Student: The target is a CSD domain-containing protein from Nocardia: MAKTTTAQQTESYGTVVWFDAAKGFGFIAPVDRRSIPVFVEFSNIELPGYRTLVAGQAVTFVRSFGRNGVEATRVRPITPG

The starting antibody Fv, with heavy (HC) and light (LC) chains each numbered sequentially, is: VH: EVQLQQSGAELVRPGALVKLSCKASGFIYNLPFIHWVKQRPEQGLELIGWIYAGRGATIYDPKFQDKASITADTSSNTAYLQLSSLTSEDTAVYYCARFYGAYIDYWGQGTTLTVSS VL: DIKMTQSPSSMSASLGESVTITCKASRDIGNLVSWYQQKPWKSPKTLIYYNDRLEDGVPSRFSGSGSGQDYSLTISSLESDDTATYYCLQSKTKLPTFGSGTKLELK

Computed backbone of the complex, before any changes:
């Protein structure tokens, strides 16, 4: 899994396309229209308690490049849901 | 260099079980999403389902829930499609395809399955 | 789940013409549509992703457009090599669905 090594990482903003809470993964569409949706696993969702997302939810995240390609890390809801 | 290599053609009897394979090679990173697509002769493309290989998690079209079983072996970068209780309706070409983000970026060459009475 | 209604089911056109194939989704899919070309006896080939992005190696005479529920693939300056069946795919949901296909033949 890619590592975050700097304090001023560029955060990305996006909207959850879908998330399967039972299976623990989904996709986030970045607000940047040129970017394609990015994979997210529940383990990369930074929430206290149950780590899940819902379709349409606004989030911030950091892109990670690793063995599984590009995925979203440090995923945080922007708006309380 | 990047390719999805599918197993060879199959000729089987009704009621049998078959397991098709799809090996990913040439990718810099593991291929986490494999979709299986059915195409009957002279007909369109139908998604059977797909697997997130990293966790073995699967999603199926309800039409195929009792027909298909999708698995993966991450050590060999191979996904499998098992079809059971075969009938003539299962005669088709089966494709595996890599899904990335919002689309399929690589297609396998297809495996022809013929179910002959 | 989302139904993709693709039209026309088949069409004929002449070399050099421009043609448009449409897909209508049963719900807003937010540009999460992709287009594929399949020639006889061959695997599908990716043409367009994320509505309007051209896959590497695809000629620029192919283009995608649309928004909301309505999406189109346009092929300008038709060449004989464009004889194929074309499919849309929505990826807005965890269960993507194909349109039924459009068979394009050159007269």
């Amino acid at each position: 899994m890619a590592k975050t090594t700097t304090a001023q990482q560029t955060e990305s903003y996006g909207t959850v396309v879908w998330f399967d809470a039972a299976k623990g993964f989904g996709f986030i569409a970045p607000v940047d229209r040129r970017s394609i949706p990015v994979f997210v696993e529940f383990s990369n969702i930074e929430l206290p308690g149950y780590r899940t997302l819902v379709a349409g939810q606004a989030v911030t995240f950091v892109r990670s490049f690793g063995r599984n390609g590009v995925e979203a890390t440090r995923v945080r809801p922007i708006t309380p849901g | 260099e990047v390719q999805l290599q599918q197993s060879g053609a199959e000729l089987v009897r009704p009621g049998a079980l078959v397991k098709l394979s799809c090996k990913a090679s040439g990718f810099i990173y593991n291929l986490p999403f494999i979709h299986w697509v059915k195409q009957r002769p002279e007909q369109g493309l139908e998604l059977i389902g797909w697997i997130y290989a990293g966790r073995g998690a699967t999603i199926y079209d309800p039409k195929f829930q009792d027909k298909a079983s999708i698995t993966a072996d991450t050590s060999s970068n191979t996904a499998y499609l098992q079809l059971s209780s075969l009938t003539s309706e299962d005669t088709a070409v089966y494709y595996c395809a890599r899904f990335y983000g919002a689309y399929i970026d690589y297609w396998g060459q297809g495996t022809t399955l013929t179910v002959s009475s | 789940d989302i139904k993709m209604t693709q039209s026309p089911s088949s069409m004929s056109a002449s070399l050099g013409e421009s043609v448009t194939i449409t897909c209508k989704a049963s719900r807003d899919i937010g540009n999460l549509v992709s287009w594929y070309q399949q020639k006889p006896w061959k695997s599908p080939k990716t043409l367009i992703y994320y509505n309007d992005r051209l896959e590497d190696g695809v000629p620029s005479r192919f283009s995608g457009s649309g928004s909301g529920q309505d999406y189109s693939l346009t092929i300008s300056s038709l060449e004989s090599d464009d004889t194929a069946t074309y499919y849309c795919l929505q990826s807005k949901t965890k269960l993507p669905t194909f349109g039924s296909g459009t068979k394009l033949e050159l007269k």

Tutor: Every structure and binding outcome here is a prediction, with no measurement behind it.

Student: Is this binder improved by LC Arg53Leu?

Tutor: It appears not; predicted binding stays about level. In CDR-L2, leucine still rests against target Arg34 but loses arginine's hydrogen bonds to the backbone of target Arg33 and Arg34, so those bonds seem dispensable.

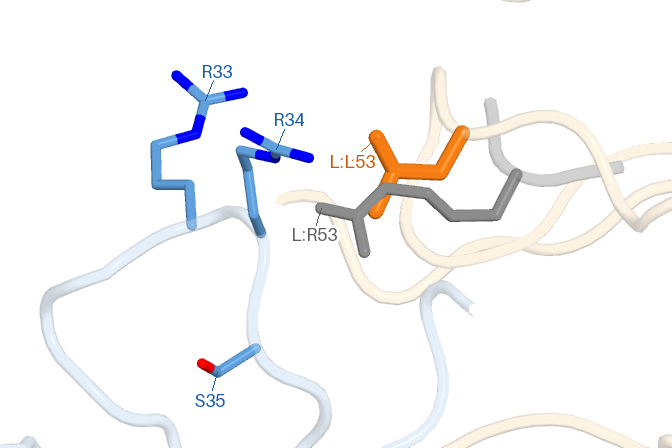
LC Arg53Leu, with the old side chain gray, the new one orange, and target Arg33, Arg34 and Ser35 blue. Each close-up shows one of several predicted models, with close polar atoms joined by dashes; the discussion ignores those that don't recur across predictions.

Student: What is the expected outcome of LC Leu32Ile with LC Arg53Asn?

Tutor: Probably greatly diminished binding. LC Leu32 in CDR-L1 originally touches target Val17 and Pro37, and the variant cannot be placed reliably. Isoleucine's branching near the backbone might fit poorly, but either swap could be responsible.

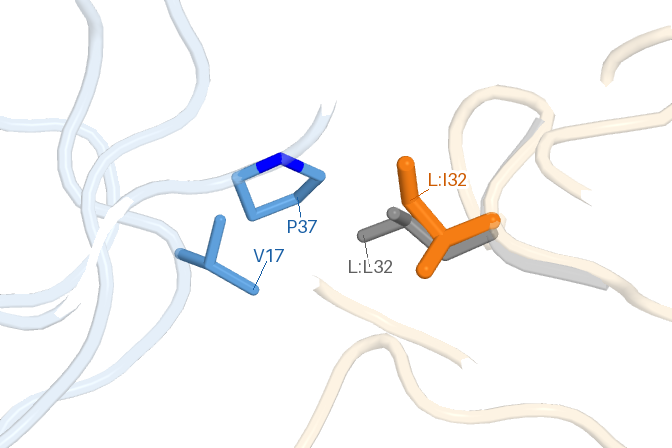
LC Leu32Ile laid onto the earlier pose, beside target Val17 and Pro37.

Student: Is HC Phe33Tyr with HC Tyr52Ser an upgrade?

Tutor: No, a large predicted downgrade, without a dependable pose. Beforehand, HC Phe33 in CDR-H1 meets target Phe27 and Phe39, while HC Tyr52 in CDR-H2 covers target Phe25 and Phe39 and hydrogen-bonds to target Glu41. The pair probably disrupts this aromatic cluster.

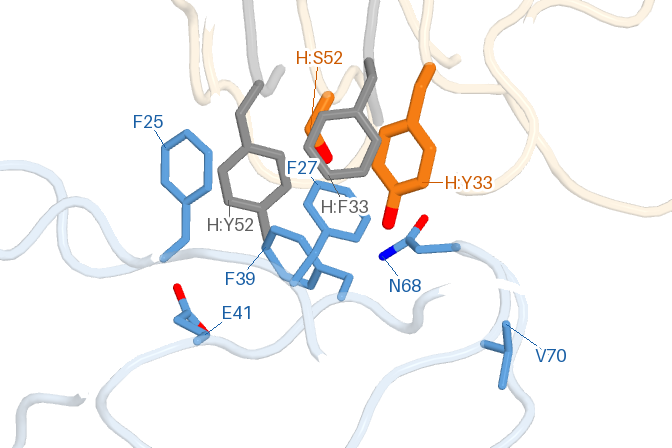
HC Phe33Tyr and Tyr52Ser with target Phe25, Phe27, Phe39 and Glu41.

Student: Does HC Gly101Ala with LC Arg53Asn outperform the running best?

Tutor: No, it is predicted to underperform, and it docks differently. The CDR-H3 glycine grazes target Phe27, Ile36 and Pro37, whereas alanine grazes target Thr15, Val17 and Ala29. LC Asn53 makes no lasting contact. The loop may need glycine's flexibility, though that swap isn't isolated.

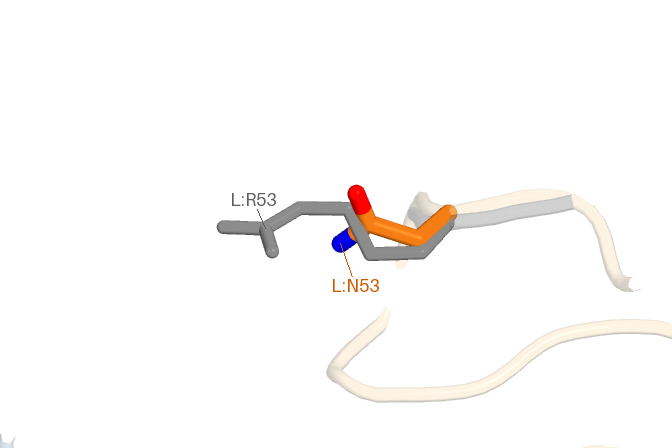
LC Arg53Asn, with the old binder laid onto the new pose.

Student: Would you expect LC Asn31Tyr with LC Arg53Asn to loosen the binder's hold?

Tutor: No, the modelled hold tightens, making this the running best. LC Tyr31 in CDR-L1 lies against target Arg33, where asparagine had no stable contact. LC Asn53 only brushes target Arg34, which gains a salt bridge to LC Asp52. HC Arg55 and Ala57 also pick up target Lys23. Removing a positive charge near two target arginines may help, but the gain belongs to the pair.

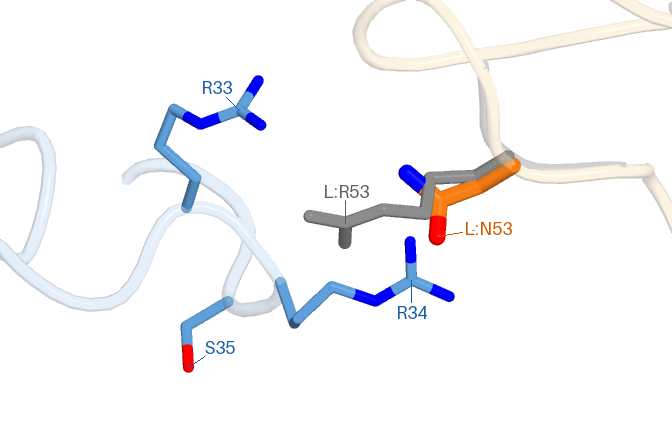
LC Arg53Asn with target Arg33, Arg34 and Ser35.

Student: Is HC Tyr100Ser with LC Tyr49Asp an upgrade over the running best?

Tutor: No, it's predicted to be a sideways move. Both tyrosines, in CDR-H3 and the LC framework, lean on target Ile36; serine hardly reaches it, and aspartate has no steady partner. HC Tyr52 and Arg55 lose some contacts but gain target Glu71, which may compensate.

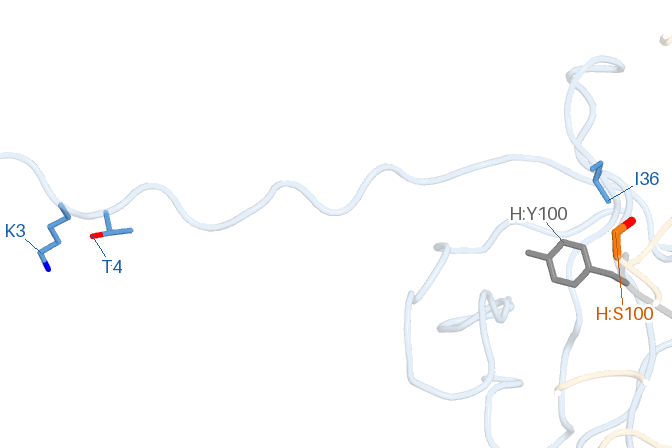
HC Tyr100Ser with target Lys3, Thr4 and Ile36.

Student: Is the binder improved by HC Tyr29Trp with LC Tyr50His?

Tutor: It appears not; computed binding hardly moves. In CDR-H1, tryptophan keeps target Phe65 and Gly69 but loses Arg67 and Asn68. In CDR-L2, histidine gives up packing against target Ser35 and Pro37 while hydrogen-bonding to the backbone of target Arg33 and Ser35. Gains and losses may cancel.

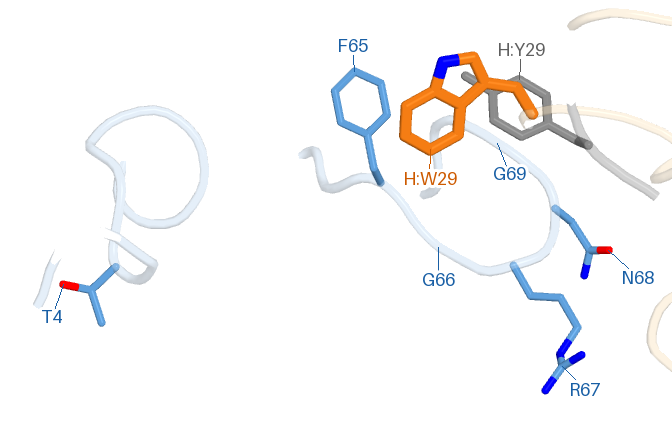
HC Tyr29Trp with target Phe65 through Gly69.

Student: What outcome is expected from LC Tyr50Gln alone?

Tutor: Probably much weaker binding. Tyrosine spans target Arg33, Ser35, Ile36 and Pro37, whereas glutamine only grazes target Thr15 in a shifted pose. HC Tyr29 also loses target Arg67 and Asn68. In this design, the ring seems to steady the docking.

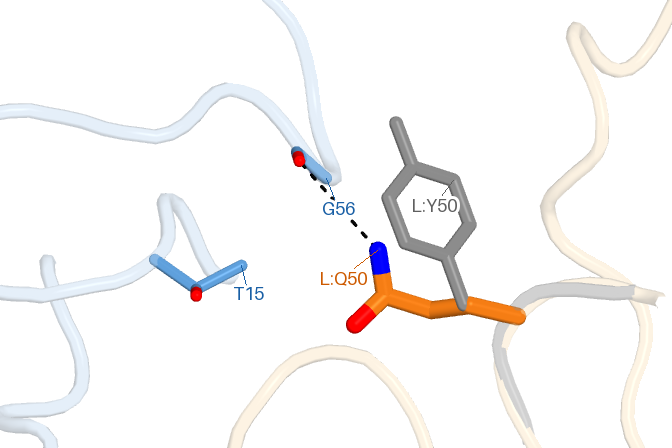
LC Tyr50Gln, with the old binder laid onto the new pose, near target Thr15 and Gly56.

Student: Is HC Phe33Tyr by itself an upgrade?

Tutor: No, a steep predicted downgrade, with no trustworthy pose. Phenylalanine nests among target Phe25, Phe27 and Phe39. Tyrosine adds only a hydroxyl, so this greasy site presumably lacks either room or a hydrogen-bond partner for it.

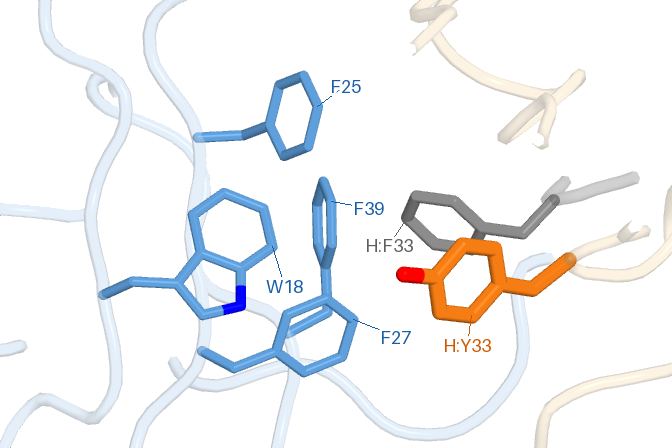
HC Phe33Tyr with target Trp18, Phe25, Phe27 and Phe39.

Student: Does HC Tyr52Asn with LC Lys92Phe outperform the running best?

Tutor: No, they are predicted to perform alike. Asparagine keeps target Phe25 but loses target Phe39 and the hydrogen bonds to target Glu41 and Asn68. At LC position 92 in CDR-L3, either residue just skims target Val17 and Trp18.

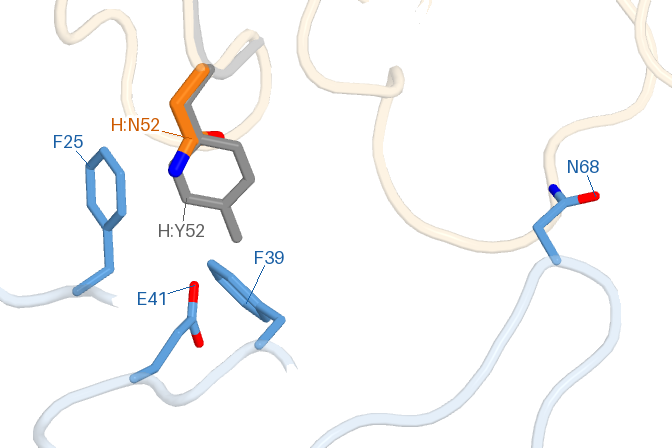
HC Tyr52Asn with target Phe25, Phe39, Glu41 and Asn68.

Student: Would you expect HC Asp105Ser with LC Tyr31Asn to loosen the hold?

Tutor: No, the modelled hold is about unchanged. HC position 105 in CDR-H3 has no regular target contact either way. Reverting LC Tyr31 removes its contact with target Arg33, suggesting that this ring isn't essential to the earlier gain.

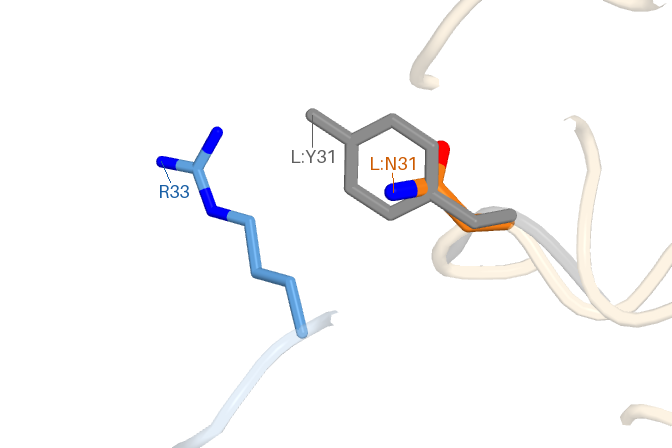
LC Tyr31Asn with target Arg33.

Student: Is LC Lys92Phe alone an upgrade over the running best?

Tutor: Yes, it's a predicted upgrade, and it is carried forward. The contacts don't explain why: phenylalanine skims target Val17 and Trp18 as lysine does, while HC Ala57 loses target Lys23 and LC Asp52 loses its bridge to target Arg34. The result hints that HC Tyr52Asn offsets this benefit when they are paired.

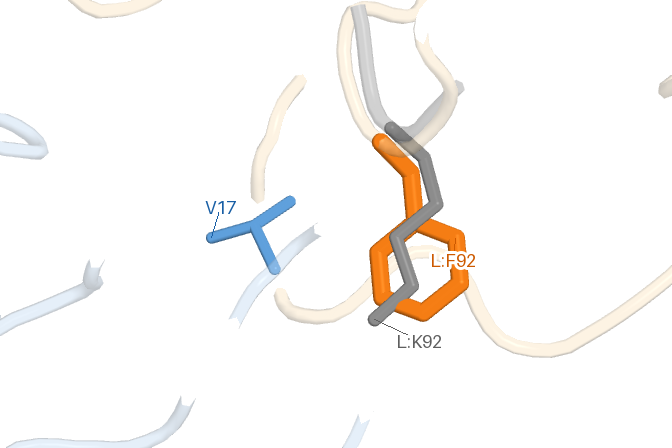
LC Lys92Phe with target Val17.

Student: Is the binder improved by HC Pro32Gln with HC Ala102Leu?

Tutor: It appears so in the predictions, and this becomes the running best. In CDR-H1, proline scarcely reaches target Asn68, whereas glutamine presses against it and hydrogen-bonds to its backbone. In CDR-H3, leucine extends alanine's contact with target Pro37 to Val17 and Phe27, plausibly filling hydrophobic space. LC Leu32 lets go of target Pro37, and the LC Asp52 bridge returns. This step doesn't separate the two swaps.

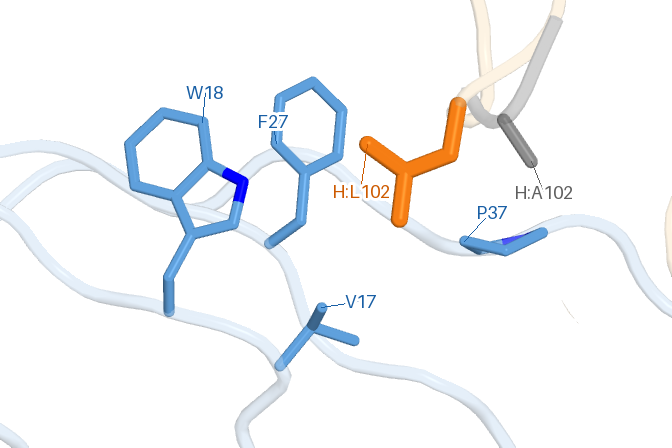
HC Ala102Leu with target Val17, Trp18, Phe27 and Pro37.

Student: What is the expected outcome of HC Phe99Val with LC Tyr50Gln?

Tutor: Probably unchanged binding. HC position 99 in CDR-H3 has no firm contact before or after. LC Tyr50 touches target Arg33 and Pro37 and bonds to the backbone of target Pro30; glutamine instead bonds to the backbone of target Arg33 and Ser35. HC Leu102 gains target Trp18, and HC Tyr103 gains target Ile36. Perhaps the recently kept swaps make the ring less necessary.

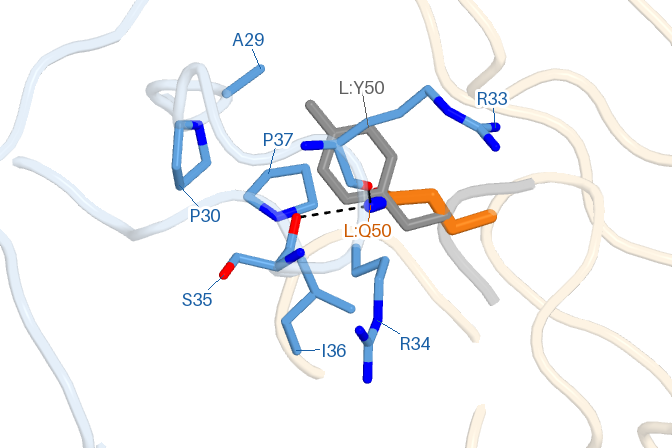
LC Tyr50Gln with target Pro30, Arg33, Ser35 and Pro37.

Student: Is LC Val33Leu with LC Tyr50Gln an upgrade?

Tutor: No, more of a predicted sidegrade. Neither residue at LC position 33 in CDR-L1 engages the target steadily. Glutamine makes the same backbone bonds as in the previous step, while LC Asp52 loses its bridge to target Arg34 and LC Asn53 its bond to target Arg33. Tolerance with two different partner swaps suggests that the improved background accommodates glutamine.

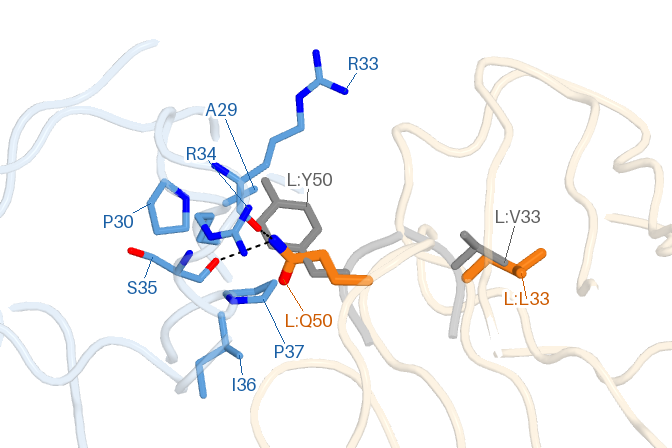
LC Tyr50Gln and Val33Leu with target Pro30 and Arg33 through Pro37.

Student: Which design is best overall?

Tutor: The one combining HC Pro32Gln and Ala102Leu with LC Asn31Tyr, Arg53Asn and Lys92Phe. Its interface is confidently modelled, and it is predicted to bind far better than the start: VH: EVQLQQSGAELVRPGALVKLSCKASGFIYNLQFIHWVKQRPEQGLELIGWIYAGRGATIYDPKFQDKASITADTSSNTAYLQLSSLTSEDTAVYYCARFYGLYIDYWGQGTTLTVSS VL: DIKMTQSPSSMSASLGESVTITCKASRDIGYLVSWYQQKPWKSPKTLIYYNDNLEDGVPSRFSGSGSGQDYSLTISSLESDDTATYYCLQSFTKLPTFGSGTKLELK

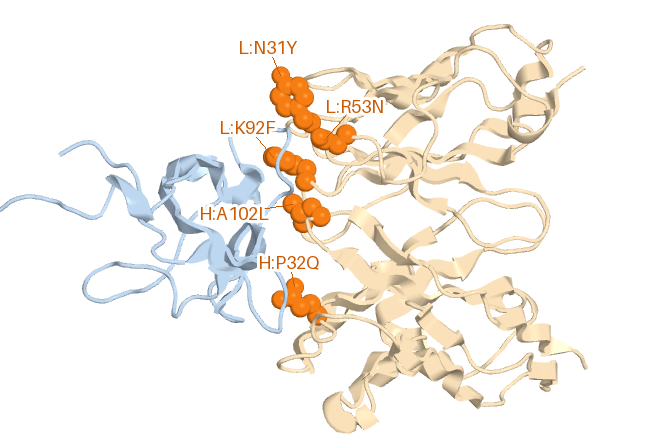
The final complex, with the target pale blue, the binder pale orange and the changed side chains as orange spheres.

Student: So what does this target want from a binder?

Tutor: The predictions favor a hydrophobic center, with HC Phe33, Trp50, Tyr52 and Leu102 covering target Val17, Trp18, Phe25, Phe27, Pro37 and Phe39. Complementary charges surround it: HC Arg55 meets target Glu41, LC Lys94 meets target Asp20, and LC Asp52, beside a neutral Asn53, meets target Arg33 and Arg34. HC Tyr29 and a hydrogen-bonding HC Gln32 engage the loop around target Asn68, although HC Gln32 and Leu102 are supported only as a pair. Phenylalanine is favored at LC position 92 for unclear reasons.

The predictions argue against adding a hydroxyl to HC Phe33, and against removing the ring at LC position 50 before the rest of the interface is reinforced. More tentatively, they favor leaving LC Leu32 and HC Gly101 alone.